Scientist: The target is dUTP diphosphatase, the enzyme that hydrolyses dUTP, and the site is an exposed strand with its adjoining loops.

The target sequence is: MLLKFKRLHEDAVPPIRQHDTDAGFDLTAHTIERDEQRPNILRIRTGIALEIPKGHVGLIFPRSSIYKTGLTLRNSVGVIDSGYRGEVMALFRTDKSSYEKEGDKTVYTVPIKYKTGDRCCQLVVLKLSEITEAQEVQTLGESDRGEGGFGSTGEGKKT

The starting minibinder is: GSDEYAIIVVWKRGNKLFTVITIYDEDTDEILKQIIIIRQKDDKGKTEYPIEVKTFDKDGNLIKQ

Structure prediction before any mutation:
Amino acid sequence: MLLKFKRLHEDAVPPIRQHDTDAGFDLTAHTIERDEQRPNILRIRTGIALEIPKGHVGLIFPRSSIYKTGLTLRNSVGVIDSGYRGEVMALFRTDKSSYEKEGDKTVYTVPIKYKTGDRCCQLVVLKLSEITEAQEVQTLGESDRGEGGFGSTGEGKKT
Amino acid sequence: GSDEYAIIVVWKRGNKLFTVITIYDEDTDEILKQIIIIRQKDDKGKTEYPIEVKTFDKDGNLIKQ
Repeated sequence: MLLKFKRLHEDAVPPIRQHDTDAGFDLTAHTIERDEQRPNILRIRTGIALEIPKGHVGLIFPRSSIYKTGLTLRNSVGVIDSGYRGEVMALFRTDKSSYEKEGDKTVYTVPIKYKTGDRCCQLVVLKLSEITEAQEVQTLGESDRGEGGFGSTGEGKKT
Repeated sequence: GSDEYAIIVVWKRGNKLFTVITIYDEDTDEILKQIIIIRQKDDKGKTEYPIEVKTFDKDGNLIKQ
């Protein structure tokens, strides 16, 4: 199955899957826009639009290297419905973890990432389950896990 | 291409929030752009909205308001 895409600009970079074993496609920054009223927010336009097949969803994740940039992918994970034909965009927020106080002022020093041509996020396309409706029930079926979570089953008392 | 970094200074005075963003060339440490943002809280102190946004070029000339 192929992922159909369209360039909205001639110099936009196609989605790239580097290795046959990769789960997703790298998306490349085309236009970098800064919200002048919220300059710690970066909007990155990819210059591409996608046709996600029916019965599938596109998910936008940060790249694994994002921790080196001082950015967080805002509104993560991004959801691209199969009917969406607009430009794929990613929003990032500058982290405040590298700041200091200077009297009554807070001073942040941050690298400017990403730039045009950088791989800035990744797209994973998944097949949706056939679950289309939610049903309220009064009781849930029994399971071995039950209501356990967060280490409640980790005791391993059995032989 | 040339990498950039920013120094962002934020402070409050009265009901106003001031943000100054200075963008530097990472190789030369020269100023490339400066953005000054003044926001004001509404009467209930819950919503901040910009009342002034100015952008200056490397020479200090106003290029956007």

How do they meet?

Colleague: All structures and outcomes here are computed, not measured. The binder's first strand pairs with the target's: binder E4, A6, I8 and V10 make backbone hydrogen bonds to target I112, V110, Y108 and T106, respectively. Each candidate mutates the parent, meaning the best binder so far.

Scientist: What's I7E likely to do to binding?

Colleague: It is predicted to diminish it. Binder I7 only grazes target V107, Y108 and T109, yet with glutamate the model finds no reliable pose. Isoleucine may help by favoring a strand conformation.

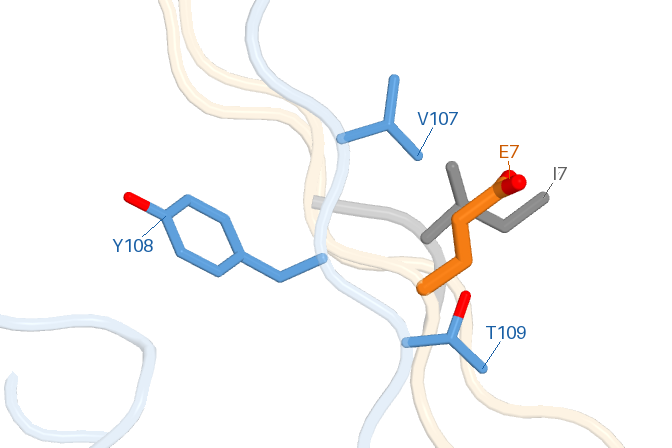
I7E beside target V107, Y108 and T109, with the old side chain gray, the new one orange and target residues blue. In every panel, a dashed line is a polar contact in that particular model; only those that persist from model to model count as bonds in the text.

Scientist: Does D3P with R39E reduce binding?

Colleague: Yes, in the prediction. Neither original residue holds a steady target contact, but the docking becomes uncertain. Proline's rigidity or the charge reversal could be responsible.

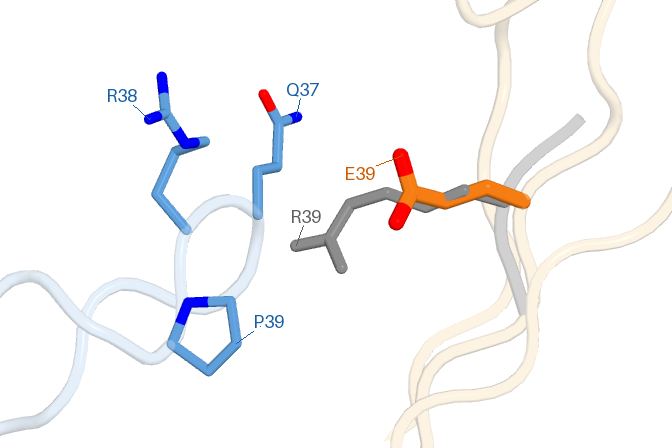
R39E with target Q37, R38 and P39.

Scientist: Estimate whether D3E with I35F improves, impairs or maintains predicted binding.

Colleague: Likely impairs. Loop residue D3 and third-strand I35 have no lasting hold on the target, so lost contacts don't explain why the pose becomes unreliable.

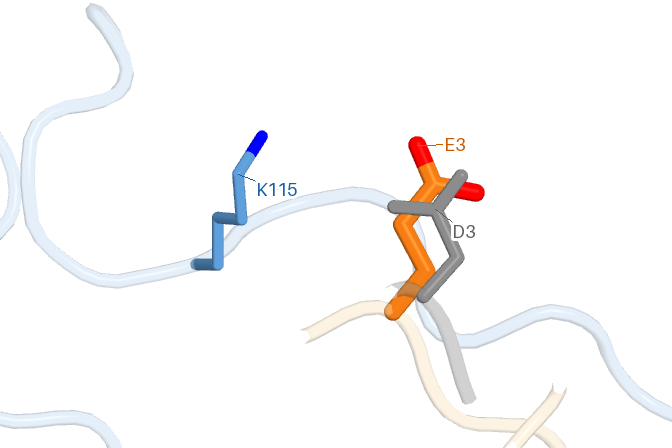
D3E with target K115.

Scientist: What should A6W with K64A do?

Colleague: It is expected to weaken binding. A6 pairs with target V110, while K64 has no steady partner. No convincing pose remains, perhaps because tryptophan crowds the paired strands, though its effect isn't isolated.

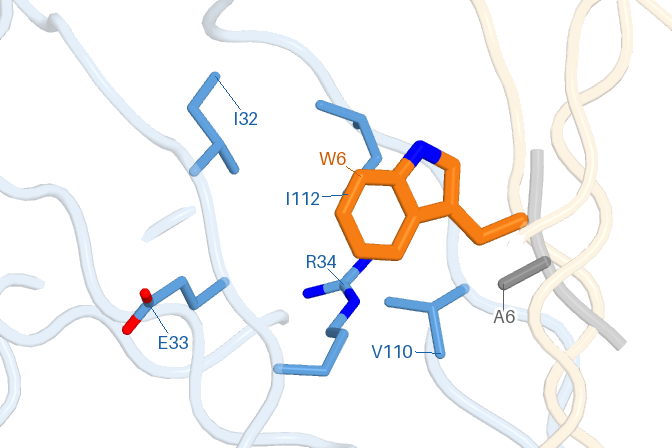
A6W with target I32, R34, V110 and I112.

Scientist: Does D3T with I7L lower affinity?

Colleague: Yes, the model expects so, and cannot place the binder confidently. Leucine stays hydrophobic but lacks isoleucine's strand-favoring beta branch, which may matter, as may the loop mutation.

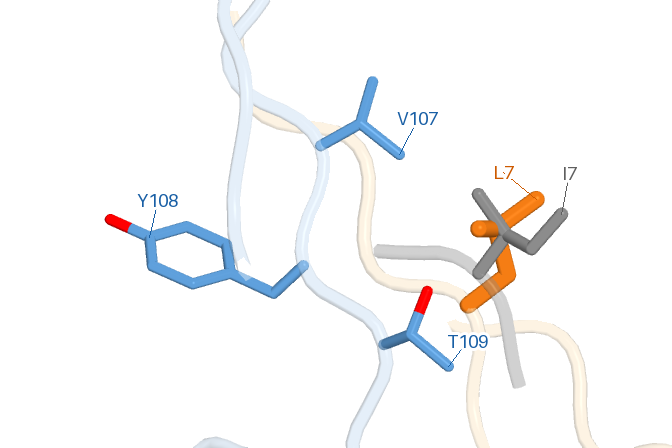
I7L with target V107, Y108 and T109.

Scientist: And your estimate for D3W with E4V?

Colleague: Modelled binding is impaired. E4 pairs with target I112 and rests against it, whereas this candidate has no dependable pose. Either the bulky tryptophan or the branched valine might fit poorly.

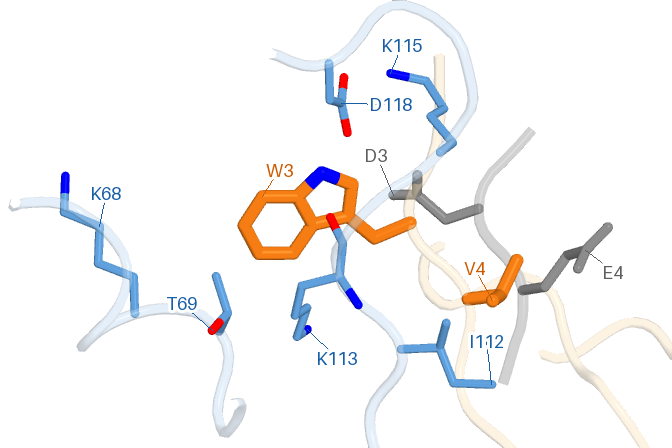
D3W and E4V with target I112, K113, K115 and D118.

Scientist: What's E4M with E30N likely to do?

Colleague: Likely little. Methionine keeps glutamate's backbone bond and packing with target I112, and binder position 30 stays out of steady contact. The parent is unchanged.

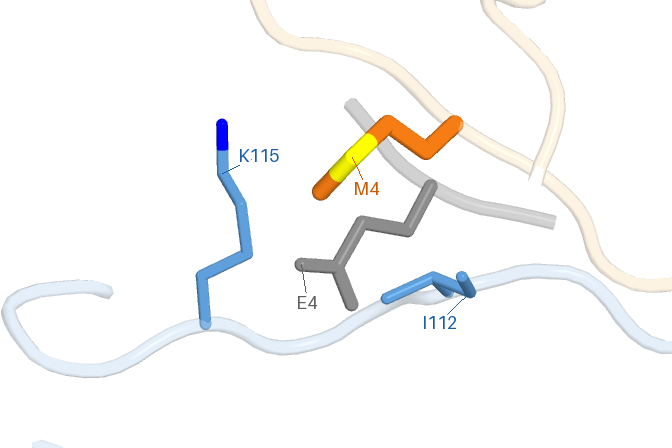
E4M with target I112 and K115.

Scientist: Does D3N with K64R reduce binding?

Colleague: Yes, by prediction. Both mutations are conservative and remove no steady contact, so the contacts don't account for the uncertain pose that follows.

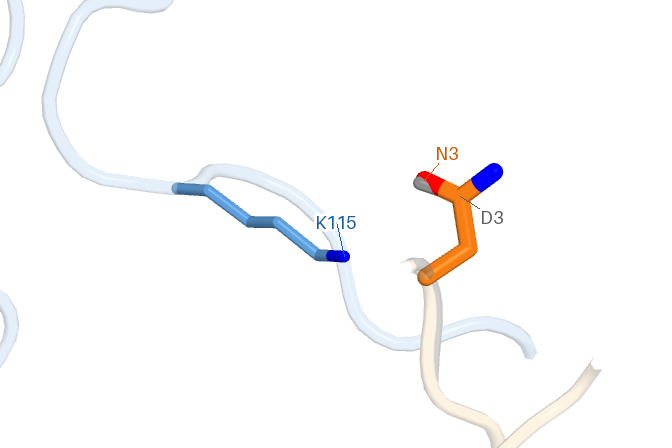
D3N near target K115, with the variant laid onto the parent's pose.

Scientist: How would you call D3Y with I37Y?

Colleague: Predicted binding improves, and this becomes the parent. Unlike aspartate, binder Y3 lies against target K113, Y114 and K115 and hydrogen-bonds to D118. Binder I37 only brushed target E36, whereas Y37 packs on target P39 and bonds to the D35 backbone. Both tyrosines offer a broad ring and a polar tip, so the credit can't be divided. Nearby, binder G1 takes over S2's bond to target K115, and E4 stops packing on target I112.

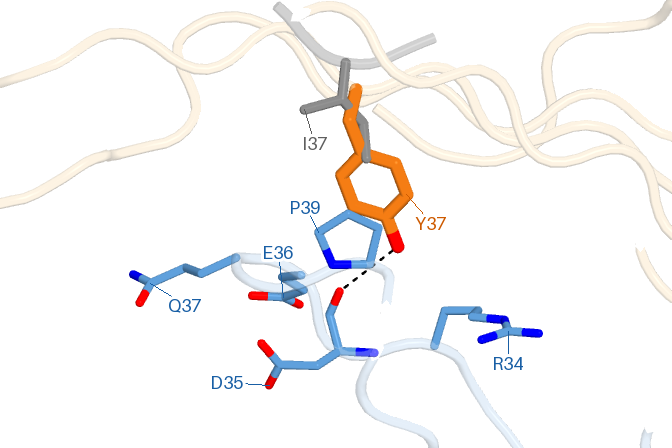
I37Y with target R34, D35, E36, Q37 and P39.

Scientist: What's E4I with P50Y likely to do?

Colleague: It is expected to diminish binding sharply. In the parent, E4 pairs with target I112 and fourth-strand P50 touches target Q37; now no trustworthy pose emerges. Branching at position 4 or a large ring at 50 could be the obstacle.

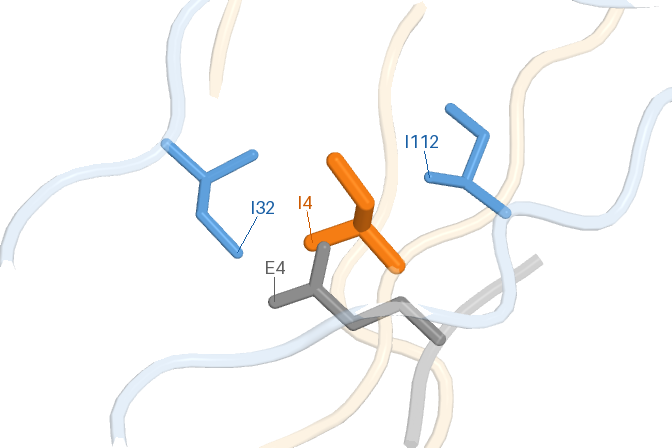
E4I with target I32 and I112.

Scientist: Does A6K reduce binding?

Colleague: Yes, greatly, the model predicts. Alanine pairs with target V110, but lysine leaves no credible pose. Together with the tryptophan candidate, this suggests little room for a large side chain.

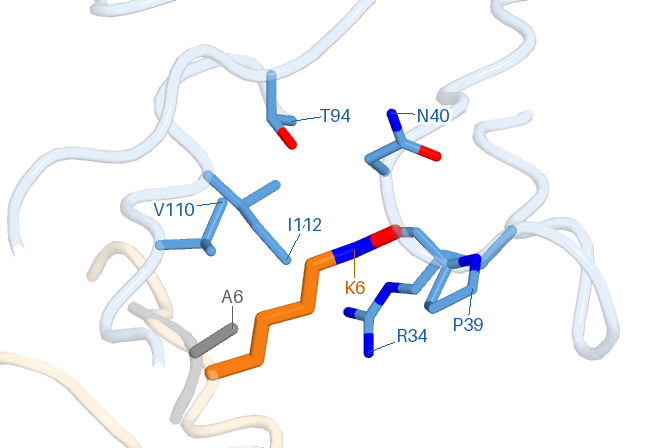
A6K with target R34, P39, V110 and I112.

Scientist: Estimate the effect of E4L with Y37I.

Colleague: It is predicted to impair binding. Leucine keeps the backbone bond to target I112 and adds packing there. But binder I37 touches target E36 in place of tyrosine's contacts with D35 and P39, and binder Y3 loses its bond to target D118. That hints at Y37's value without isolating it.

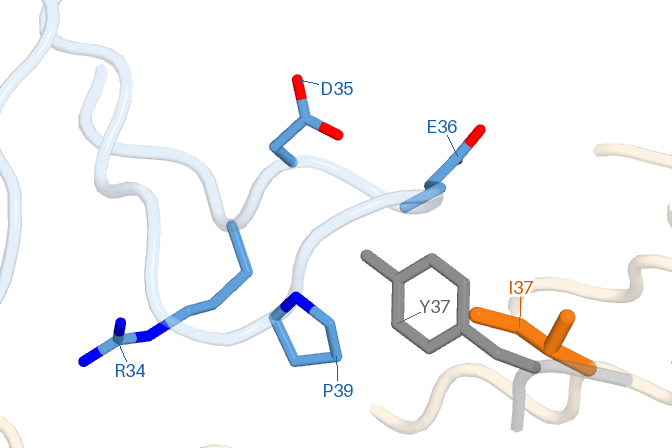
Y37I with target R34, D35, E36 and P39.

Scientist: What should I8L with K64N do?

Colleague: Likely nothing much, so the parent stays. Leucine retains the pairing and packing with target Y108 and also reaches V110. Asparagine gives up the salt bridge K64 makes to target E36 in this parent, so either that bridge matters little or the effects cancel.

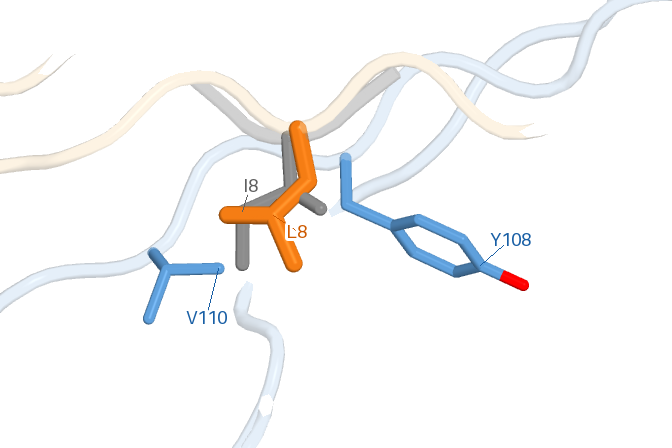
I8L with target Y108 and V110.

Scientist: Does V9T with T19M weaken binding?

Colleague: No, predicted binding holds, and the parent stays. Threonine keeps valine's contact with target K105 but drops V107. On the second strand, M19 meets target P39 as T19 did. Binder Y37 loses its bond to target D35, which may therefore be dispensable.

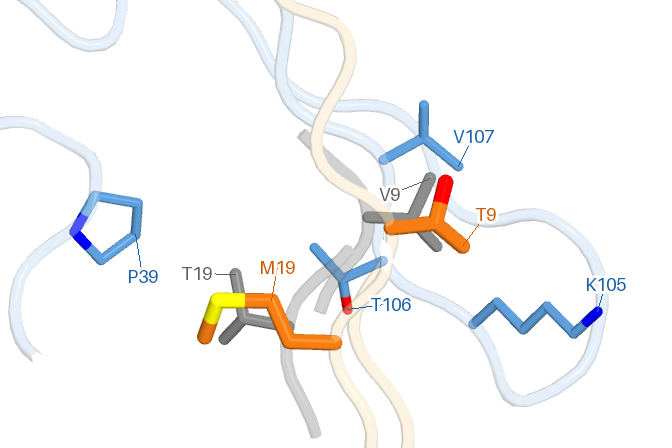
V9T and T19M with target P39, K105 and V107.

Scientist: Your estimate for E30K with I35Y?

Colleague: It is expected to improve binding, making this the parent. Binder I35 rests on target R34, and tyrosine extends that contact to P39, although binder T19 and R39 let go of that proline and Y37's bond to target D35 lapses. A ring plausibly suits those arginine and proline surfaces. Position 30 has no steady contact either way, but its charge reversal may contribute.

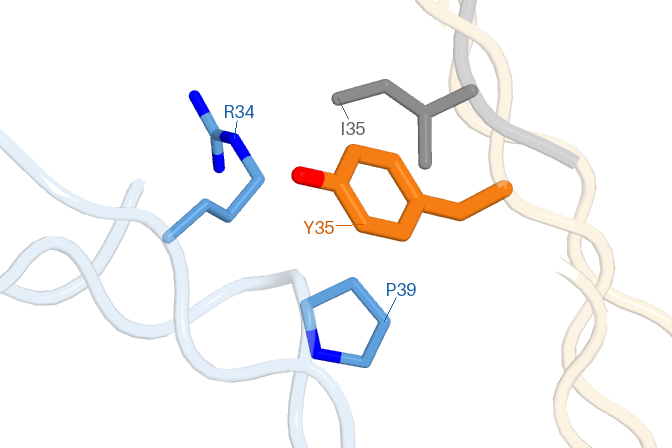
I35Y with target R34 and P39.

Scientist: What's I8V with I23V likely to do?

Colleague: Likely little, and neither is kept. Binder V8 still pairs with and packs on target Y108 but loses K96. Binder V23 largely withdraws from target R34 while neighboring I21 moves against it, perhaps compensating.

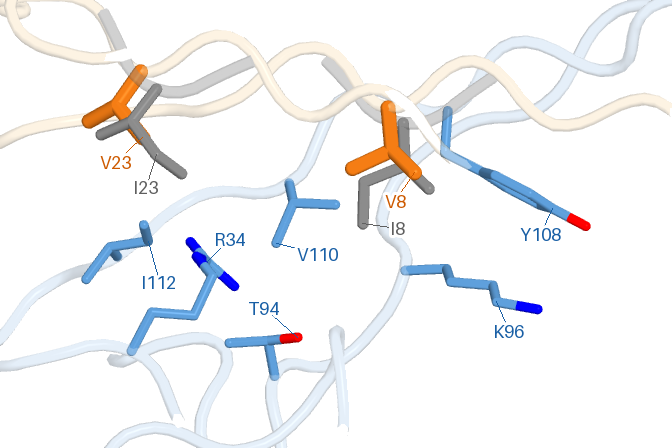
I8V and I23V with target R34, K96 and Y108.

Scientist: Does Y3E with D59N reduce binding?

Colleague: Yes, the predicted drop is large, with no reliable pose. Glutamate removes the ring lying along target K113 to K115 and puts negative charge near D118. Binder D59 has no steady contact, so Y3E is the likelier cause.

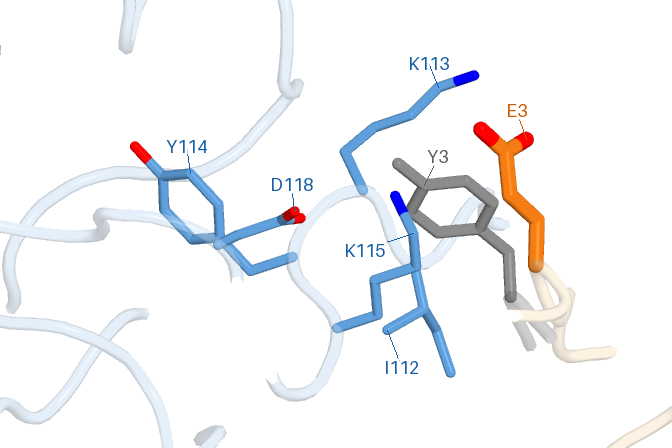
Y3E with target K113, Y114, K115 and D118.

Scientist: Estimate what E4M alone does to this parent.

Colleague: It is predicted to improve binding, and it is carried forward. Glutamate offers only the backbone bond to target I112; methionine keeps it and packs on both I32 and I112. Binder Y35 also gains a bond to the target's R34 backbone, while binder E26 loses a salt bridge to target K113. A flexible hydrophobic chain seems to suit the isoleucines. Earlier, alongside E30N, it reached only I112 and brought no gain, so context apparently matters.

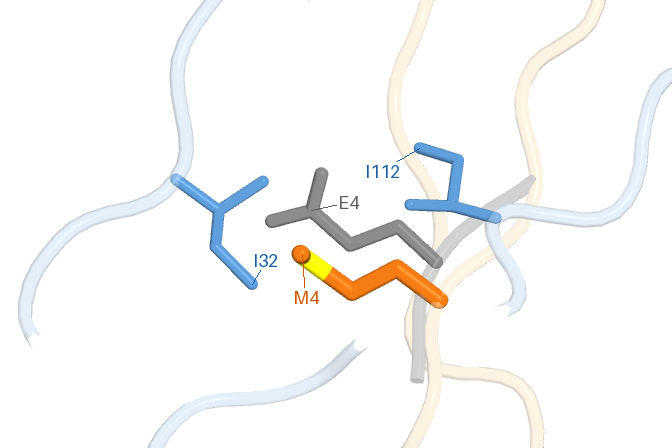
E4M with target I32 and I112.

Scientist: What's Y3F with I7E likely to do?

Colleague: Computed binding falls greatly. Phenylalanine still touches target K113 and K115, but loses Y114 and, lacking a hydroxyl, the D118 bond. Binder G1 also releases target K115. E7 packs on target V107, yet I7E alone was already unfavorable, so the hydroxyl may not explain everything.

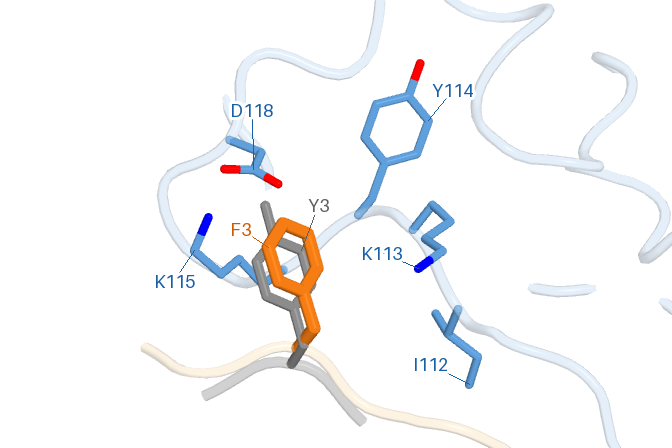
Y3F with target K113, Y114, K115 and D118.

Scientist: Which design comes out best overall?

Colleague: The one carrying D3Y, E4M, E30K, I35Y and I37Y. It is predicted to bind far better than the start, with a confidently modelled interface.

Its sequence is: GSYMYAIIVVWKRGNKLFTVITIYDEDTDKILKQYIYIRQKDDKGKTEYPIEVKTFDKDGNLIKQ

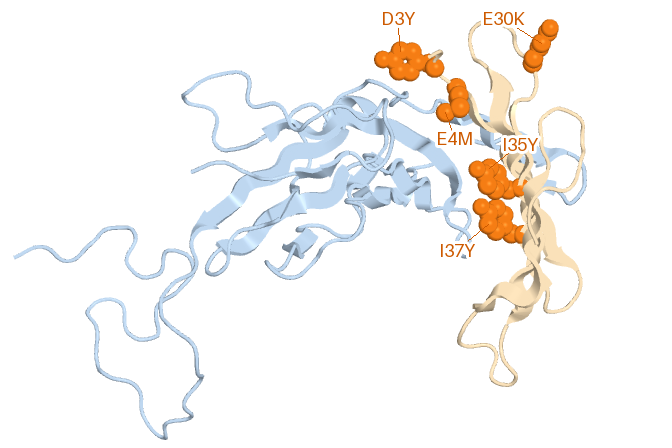
The final complex, with the target pale blue, the binder pale orange and side chains that differ from the start as orange spheres.

Scientist: So what does this target want from a binder?

Colleague: The predictions favor a strand paired through binder positions 4, 6, 8 and 10, with small alanine at 6 and isoleucine at 7. Position 8 appears to accept isoleucine, leucine or valine against target Y108. At one end, they favor tyrosine at 3, lying along target K113 to K115 and bonding to D118, and methionine at 4 against target I32 and I112. Beside the paired strand, they favor tyrosines at 35 and 37 over the target's stretch from R34 to P39, though neither is tested alone.

The clearest things to avoid are lysine at 6 and glutamate at 7, each predicted to weaken binding by itself. Tryptophan at 6, valine or isoleucine at 4, and replacing either Y3 or Y37 also look unfavorable, but that evidence comes only from paired mutations.